An arginine at the very end of the target chain marks one edge of this binding site, and several binder side chains gather around it. The target is a CENP-V/GFA domain-containing protein, and the rest of the site combines largely nonpolar strands with surrounding loops. The binder is a 74-residue, three-helix minibinder.

Target sequence: MTNVYAGGCACGAVRYEIKGEPAVMLDCQCRQCQRDSGTGHQSHLTFVAAEVKVDGEVSHWATTGDGGTVKRRAFCPTCGSSMHMTFPAMPDVFIVTPASLDDPSRYKPQLVSWTAAGQAWDHLDPAVPTFEKMPPR

Starting binder: GLDLDEPDGPNSEEAQLLVWLIRIASDPARYAAFFRSIVPDVSDAELERIRKTMRAQLVRFVREFRAEQRRLAQ

A model of the two together, with the target as the first chain:
Amino acid sequence: MTNVYAGGCACGAVRYEIKGEPAVMLDCQCRQCQRDSGTGHQSHLTFVAAEVKVDGEVSHWATTGDGGTVKRRAFCPTCGSSMHMTFPAMPDVFIVTPASLDDPSRYKPQLVSWTAAGQAWDHLDPAVPTFEKMPPR
Amino acid sequence: GLDLDEPDGPNSEEAQLLVWLIRIASDPARYAAFFRSIVPDVSDAELERIRKTMRAQLVRFVREFRAEQRRLAQ
Repeated sequence: MTNVYAGGCACGAVRYEIKGEPAVMLDCQCRQCQRDSGTGHQSHLTFVAAEVKVDGEVSHWATTGDGGTVKRRAFCPTCGSSMHMTFPAMPDVFIVTPASLDDPSRYKPQLVSWTAAGQAWDHLDPAVPTFEKMPPR
Repeated sequence: GLDLDEPDGPNSEEAQLLVWLIRIASDPARYAAFFRSIVPDVSDAELERIRKTMRAQLVRFVREFRAEQRRLAQ
């Protein structure tokens, strides 16, 4: 049982450490996630109320999601790596990309959201459950 | 308690996901299957501890989020 997740940017200027287990690991194929990642989906380890420490200076890009929620994507101003995402309206939520983890193999997606927007060339593991949009309530 | 069927307001996808996770965490068998996809070797005792902790965190946060949304709507 591992409850510490550490990672950072490509150049080493930004580091983070999260104590806790993710609430969910998901790939999202929505258009905003496509643009944010530069490919067909963005992969998320989503933490709620975990203990988070970030060292180094980050830059932020703020966008508004389909439901009006502001999303702040954090990236390293030196190397450009996108590492984590936060939501001002949901301050306890902290999302990291598996690519920014020191050990990316710890990412094991549990579901794929927003397949309705998925690109034909984005081939994800068919054994992972999918939802056309968000999972139902 | 928390009314899981209460609408989150228009198009609040992040809140919908958290409510969905609360429903999973409220069912020990369903949570076990869900969480063991990430950490297959966790003991039953540790899994139950994690489930209860995670559910409590999610419920608290959704309550706080909904209370703040109601305040902002005034």

The structures and binding effects described here may be plausible, but all are computed rather than measured. Each variant makes one swap in the baseline, meaning the best binder so far.

## Variant 1: I38->L

Binder I38, in helix 2, rests against target M25 and Q110. With leucine there, predicted affinity falls below that of the starting baseline. No reliable bound structure emerges. The two side chains are the same size, so the difference probably lies in shape.

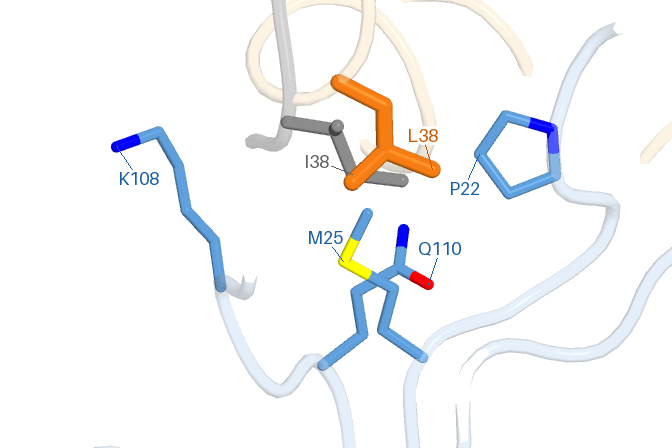
I38->L beside target M25 and Q110, with the old side chain gray, the new one orange and target residues blue. Throughout, dashed lines are the polar contacts of just the one model drawn; the text follows the consensus of the predictions, so the two can differ.

## Variant 2: L21->Y

In helix 1, binder L21 covers the target's strand residues A23 and V24. Tyrosine is expected to lower affinity. The variant cannot be placed with confidence, but a larger ring with a polar tip may suit this small nonpolar patch poorly.

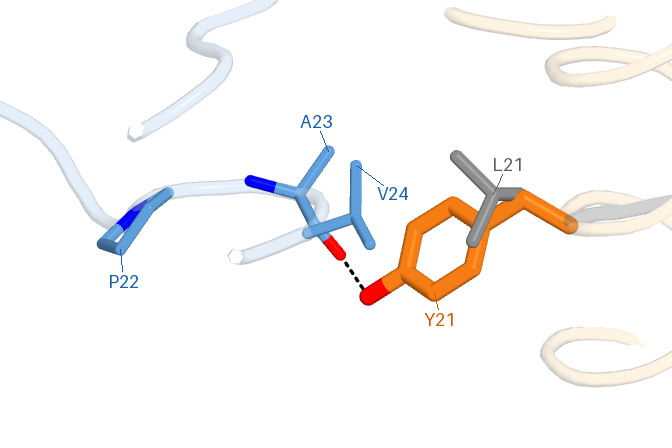
L21->Y beside target P22, A23 and V24.

## Variant 3: W20->F

Binder W20, also in helix 1, lies against target L111 and P135. All told, the phenylalanine variant is predicted to bind far more weakly. Its bound position is uncertain. Aromatic character alone seems insufficient, perhaps because only tryptophan's broader ring spans both partners.

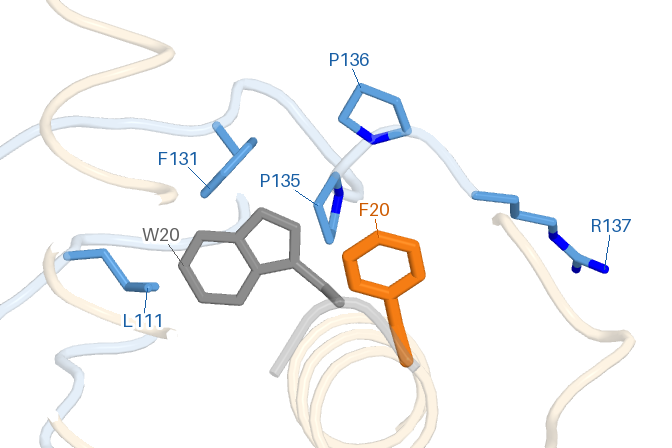
W20->F near target L111, F131 and P135.

## Variant 4: Q57->K

Binder Q57, in helix 3, touches target A49. Predicted affinity improves with lysine, and this variant becomes the baseline.

K57 keeps the contact and adds a hydrogen bond to the A49 backbone. Elsewhere, binder W20, I38 and I50 gain contacts with target F131, K108 and E21, respectively, and binder E13 no longer sits near the like charge of target D66. Both the new bond and the broader settling may contribute.

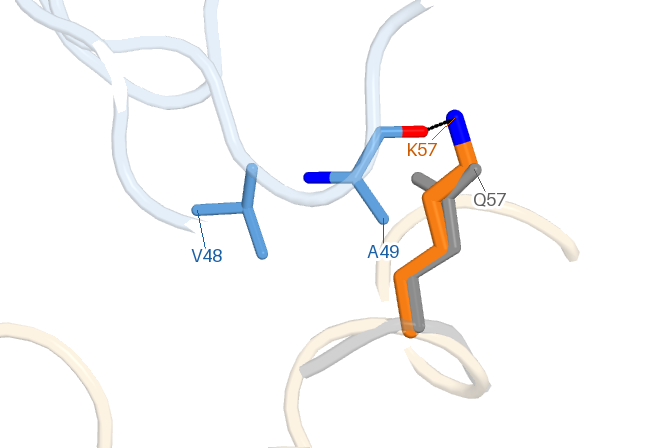
Q57->K beside target V48 and A49.

## Variant 5: E13->V

In the new baseline, binder E13 in helix 1 hydrogen-bonds to target W114 and leans on both W114 and M134. The swap is expected to reduce affinity. Valine touches both residues but cannot make the hydrogen bond, which probably explains the cost. Binder I50 also loses target E21.

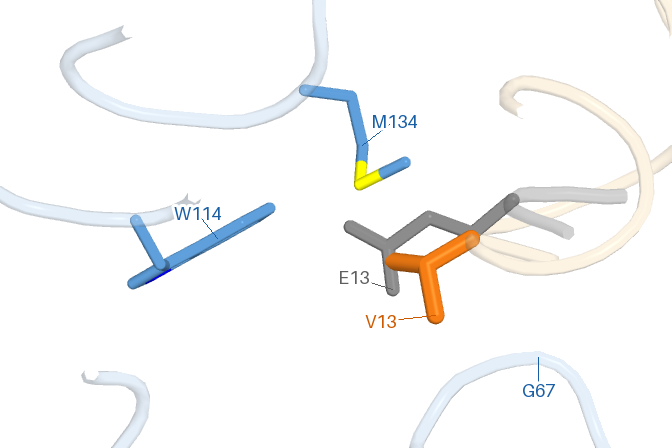
E13->V near target W114 and M134.

## Variant 6: L58->W

Binder L58, in helix 3, sits against target V48. The tryptophan variant is modelled as binding much more weakly. W58 keeps V48 and reaches target A23, and binder F61 also meets V48, but K57 loses its hydrogen bond to the target. The bulky ring may shift the helix, so extra contacts need not mean a better fit.

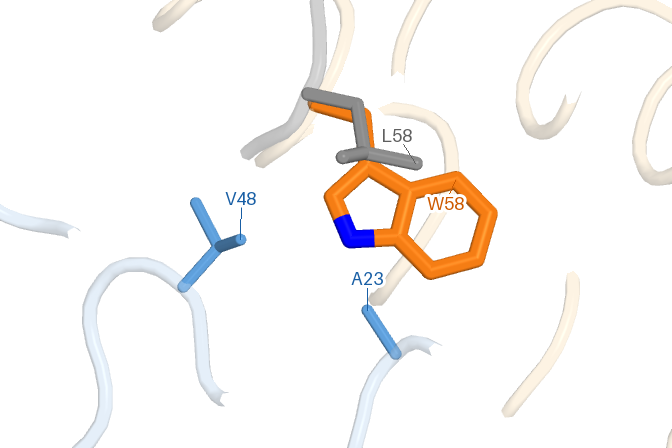
L58->W beside target A23 and V48.

## Variant 7: D5->G

Binder D5, in the opening loop, only grazes target R137. Predicted affinity drops sharply with glycine, and no dependable complex results. So faint a contact does not explain the loss, though glycine might make the loop too flexible.

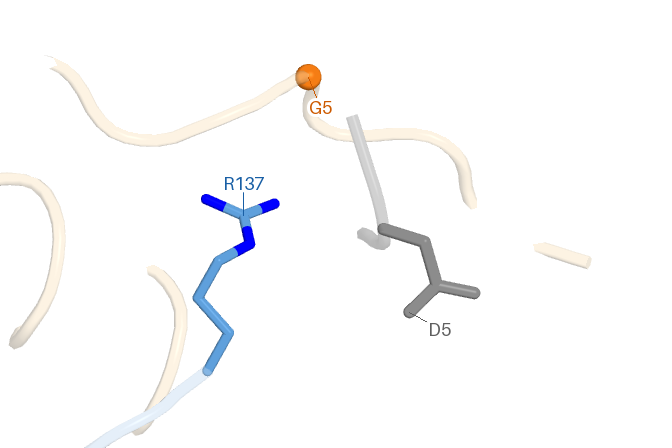
D5->G near target R137, with the variant laid onto the earlier design's pose.

## Variant 8: D3->L

Binder D3, in the same loop, has no lasting contact with the target. Leucine is expected to lower affinity greatly. The binder's placement becomes uncertain, and contacts offer no explanation. The aspartate may support the loop's shape or supply useful negative charge.

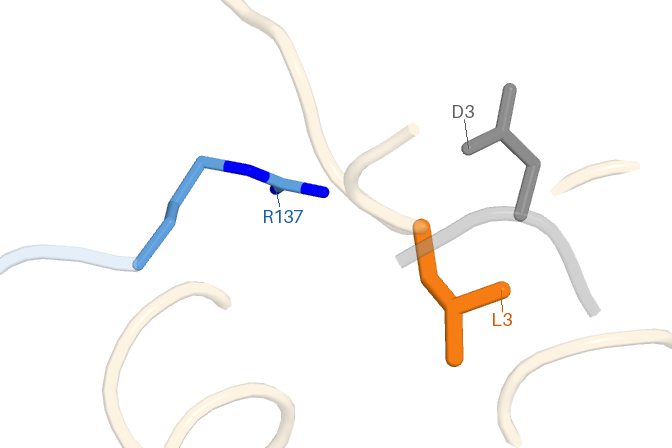
D3->L with target R137, the variant overlaid on the earlier design's pose.

## Variant 9: L17->V

From helix 1, binder L17 reaches target L26, M134 and P135. Overall, the valine variant is predicted to bind far more weakly. V17 retains only M134, while binder E13 and W20 lose their packing against target W114 and F131, respectively. Valine appears too short to bridge strand and loop.

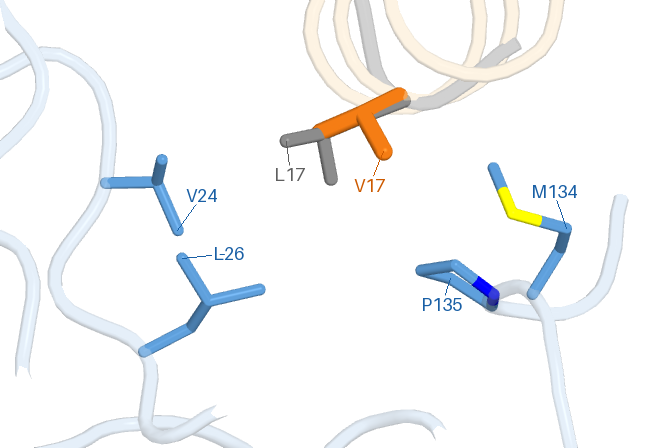
L17->V among target L26, M134 and P135.

## Variant 10: F34->W

Binder F34, in helix 2, presses against target V24 and Q110, and its backbone hydrogen-bonds to Q110. Computed affinity is diminished with tryptophan. All these contacts persist, so they do not account for the result. The larger ring may simply fit less comfortably.

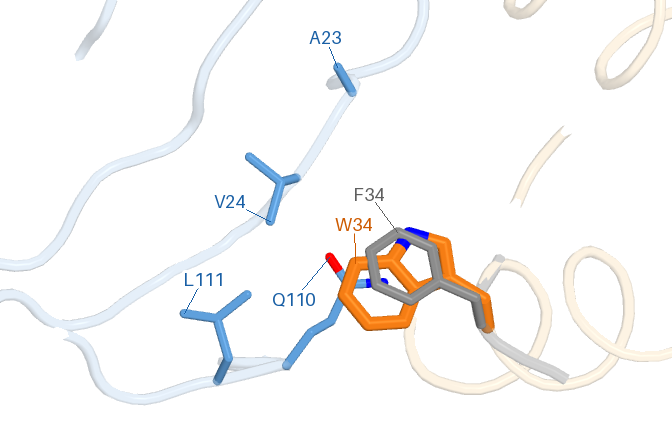
F34->W beside target V24 and Q110.

## Variant 11: I38->Y

Binder I38 now contacts target P22, M25, K108 and Q110. Tyrosine is expected to leave affinity about the same, and the baseline keeps isoleucine. Y38 gains a hydrogen bond to target E21 but gives up Q110, and binder I50 loses E21. These changes plausibly cancel, whereas leucine had no such bond to offer in compensation.

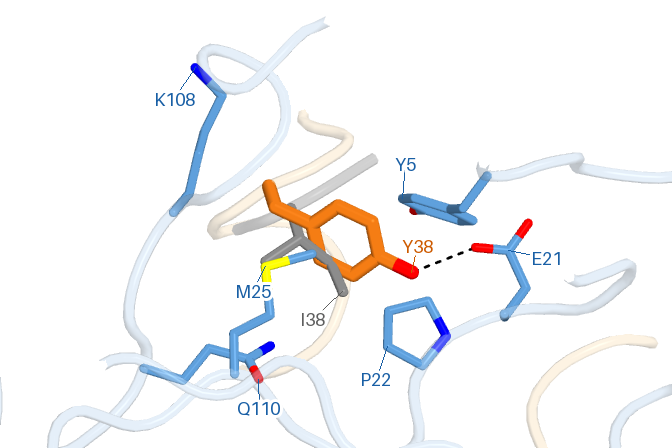
I38->Y among target E21, P22, M25, K108 and Q110.

## Variant 12: E14->M

Binder E14, in helix 1, hydrogen-bonds to target T69 and lies against T69, F87 and M90. The methionine variant is predicted to bind more strongly, so M14 joins K57 in the baseline.

M14 gives up T69, keeps F87 and M90, and adds target V93, while binder F61 gains target V48. A flexible nonpolar chain likely suits this greasy patch better than a carboxylate, which is costly to strip of water.

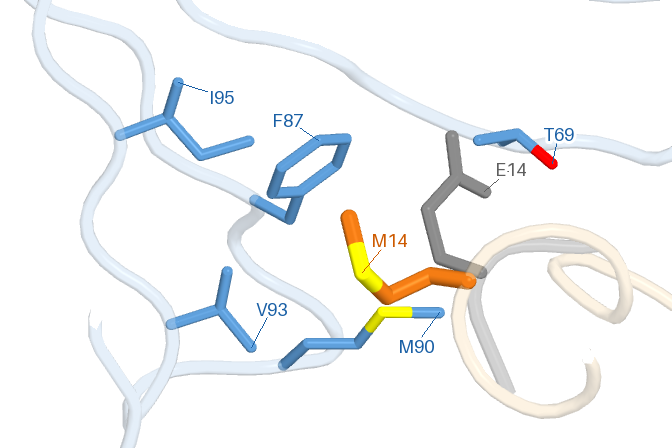
E14->M among target T69, F87, M90 and V93.

## Variant 13: M54->N

Binder M54, in helix 3, lies across target E21 and A23. With asparagine, predicted affinity declines from the baseline. N54 makes no steady contact, and binder I38, I50 and K57 each lose an interaction. The short polar side chain probably leaves a gap, which a new hydrogen bond from binder Q16 to the target M134 backbone does not offset.

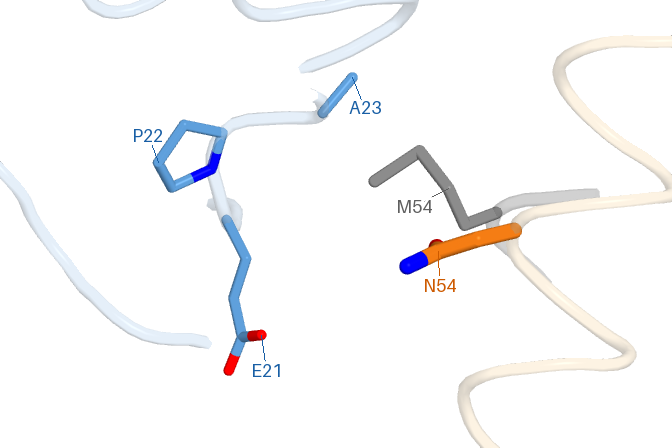
M54->N near target E21, P22 and A23.

## Variant 14: F34->A

This swap removes the binder ring that meets target V24 and Q110. It is expected to lower affinity. A34 preserves the backbone hydrogen bond but packs against neither residue, a likely source of the loss. Other contacts rearrange too, with binder N11 and S37 losing hydrogen bonds to target T69 and Q110, respectively.

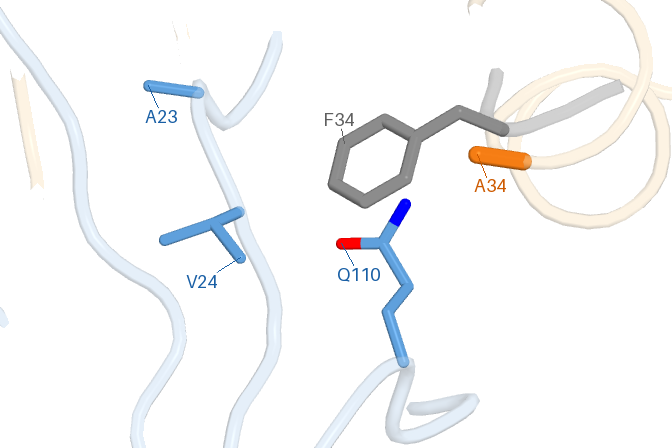
F34->A beside target A23, V24 and Q110.

## Variant 15: F35->Y

Binder F35, in helix 2, rests on target E21. On balance, the tyrosine variant is predicted to bind about as well, and F35 stays. Y35 adds a hydrogen bond to E21, as does binder Q16 to the target M134 backbone. Such bonds may merely replace those made with water.

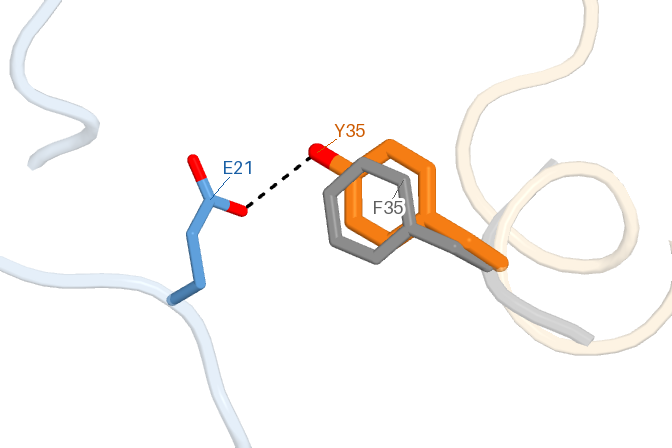
F35->Y beside target E21.

## Variant 16: F34->V

Here a small branched side chain replaces the binder ring lying on target V24 and Q110. Predicted affinity falls far below the baseline. V34 holds Q110 but loses V24. The N11 and S37 hydrogen bonds vanish as with alanine, and binder I38 loses target K108. Valine's poor fit to helices may compound the missing ring.

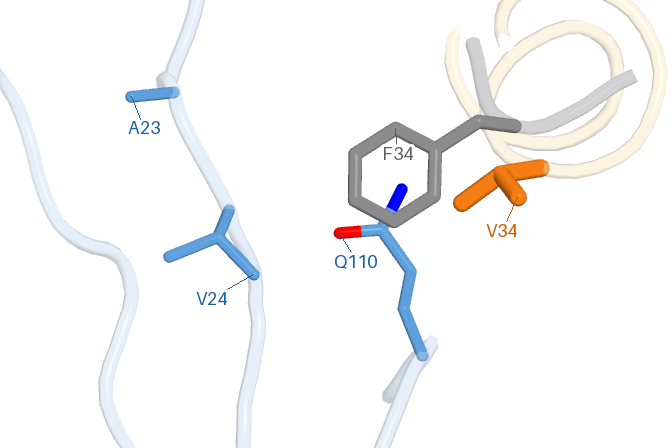
F34->V beside target A23, V24 and Q110.

## Variant 17: V39->R

Binder V39, in the loop after helix 2, just brushes target E21. Arginine is expected to raise affinity, and the swap is kept. R39 forms a salt bridge with E21, and binder N11 gains contact with target G68. The long, positive side chain probably helps by pairing with a charge that valine cannot use.

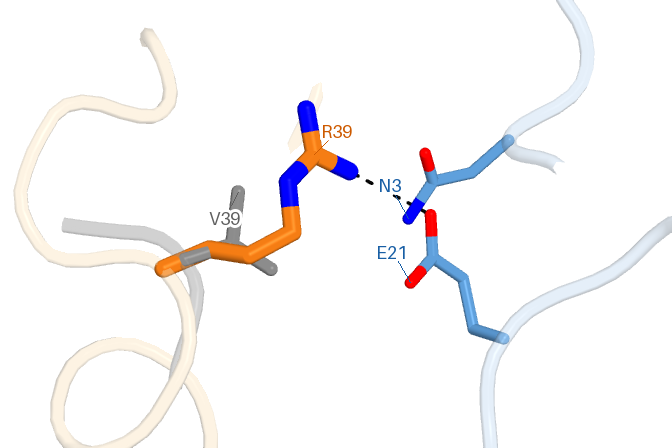
V39->R near target N3 and E21.

## What this target wants

The best design carries E14->M + V39->R + Q57->K and is predicted to bind far more strongly than the start, with a confidently modelled interface.

Final binder: GLDLDEPDGPNSEMAQLLVWLIRIASDPARYAAFFRSIRPDVSDAELERIRKTMRAKLVRFVREFRAEQRRLAQ

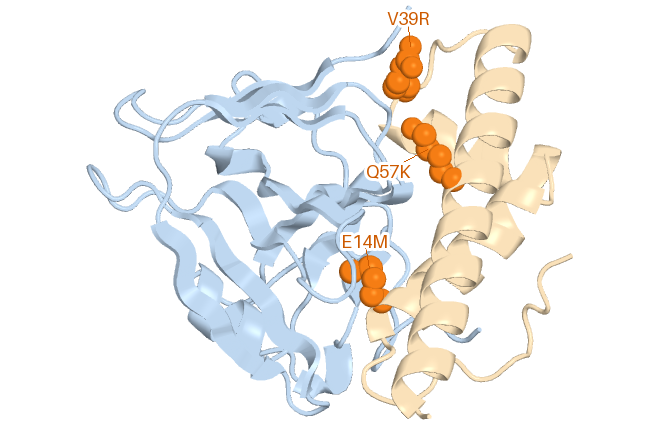
The whole final complex, with the target pale blue, the binder pale orange and side chains that differ from the start as orange spheres.

The predictions favor a closely fitted nonpolar core. On binder helix 1, that means methionine at 14 for the target's F87, M90 and V93 patch, leucines at 17 and 21, and tryptophan at 20. Helix 2 does best with phenylalanine at 34, against target V24, and helix 3 with methionine at 54 and leucine at 58.

Around this core, they favor polar binder residues with specific partners: E13 for target W114, R39 for target E21, and K57 for the target A49 backbone. Binder positions 35 and 38 tolerate tyrosine without clear gain.

They argue against shrinking binder residues 17, 20, 34 or 54, enlarging 21, 34 or 58, or placing leucine at 38. They also favor keeping the binder's aspartates at 3 and 5, even though these make little or no contact with the target.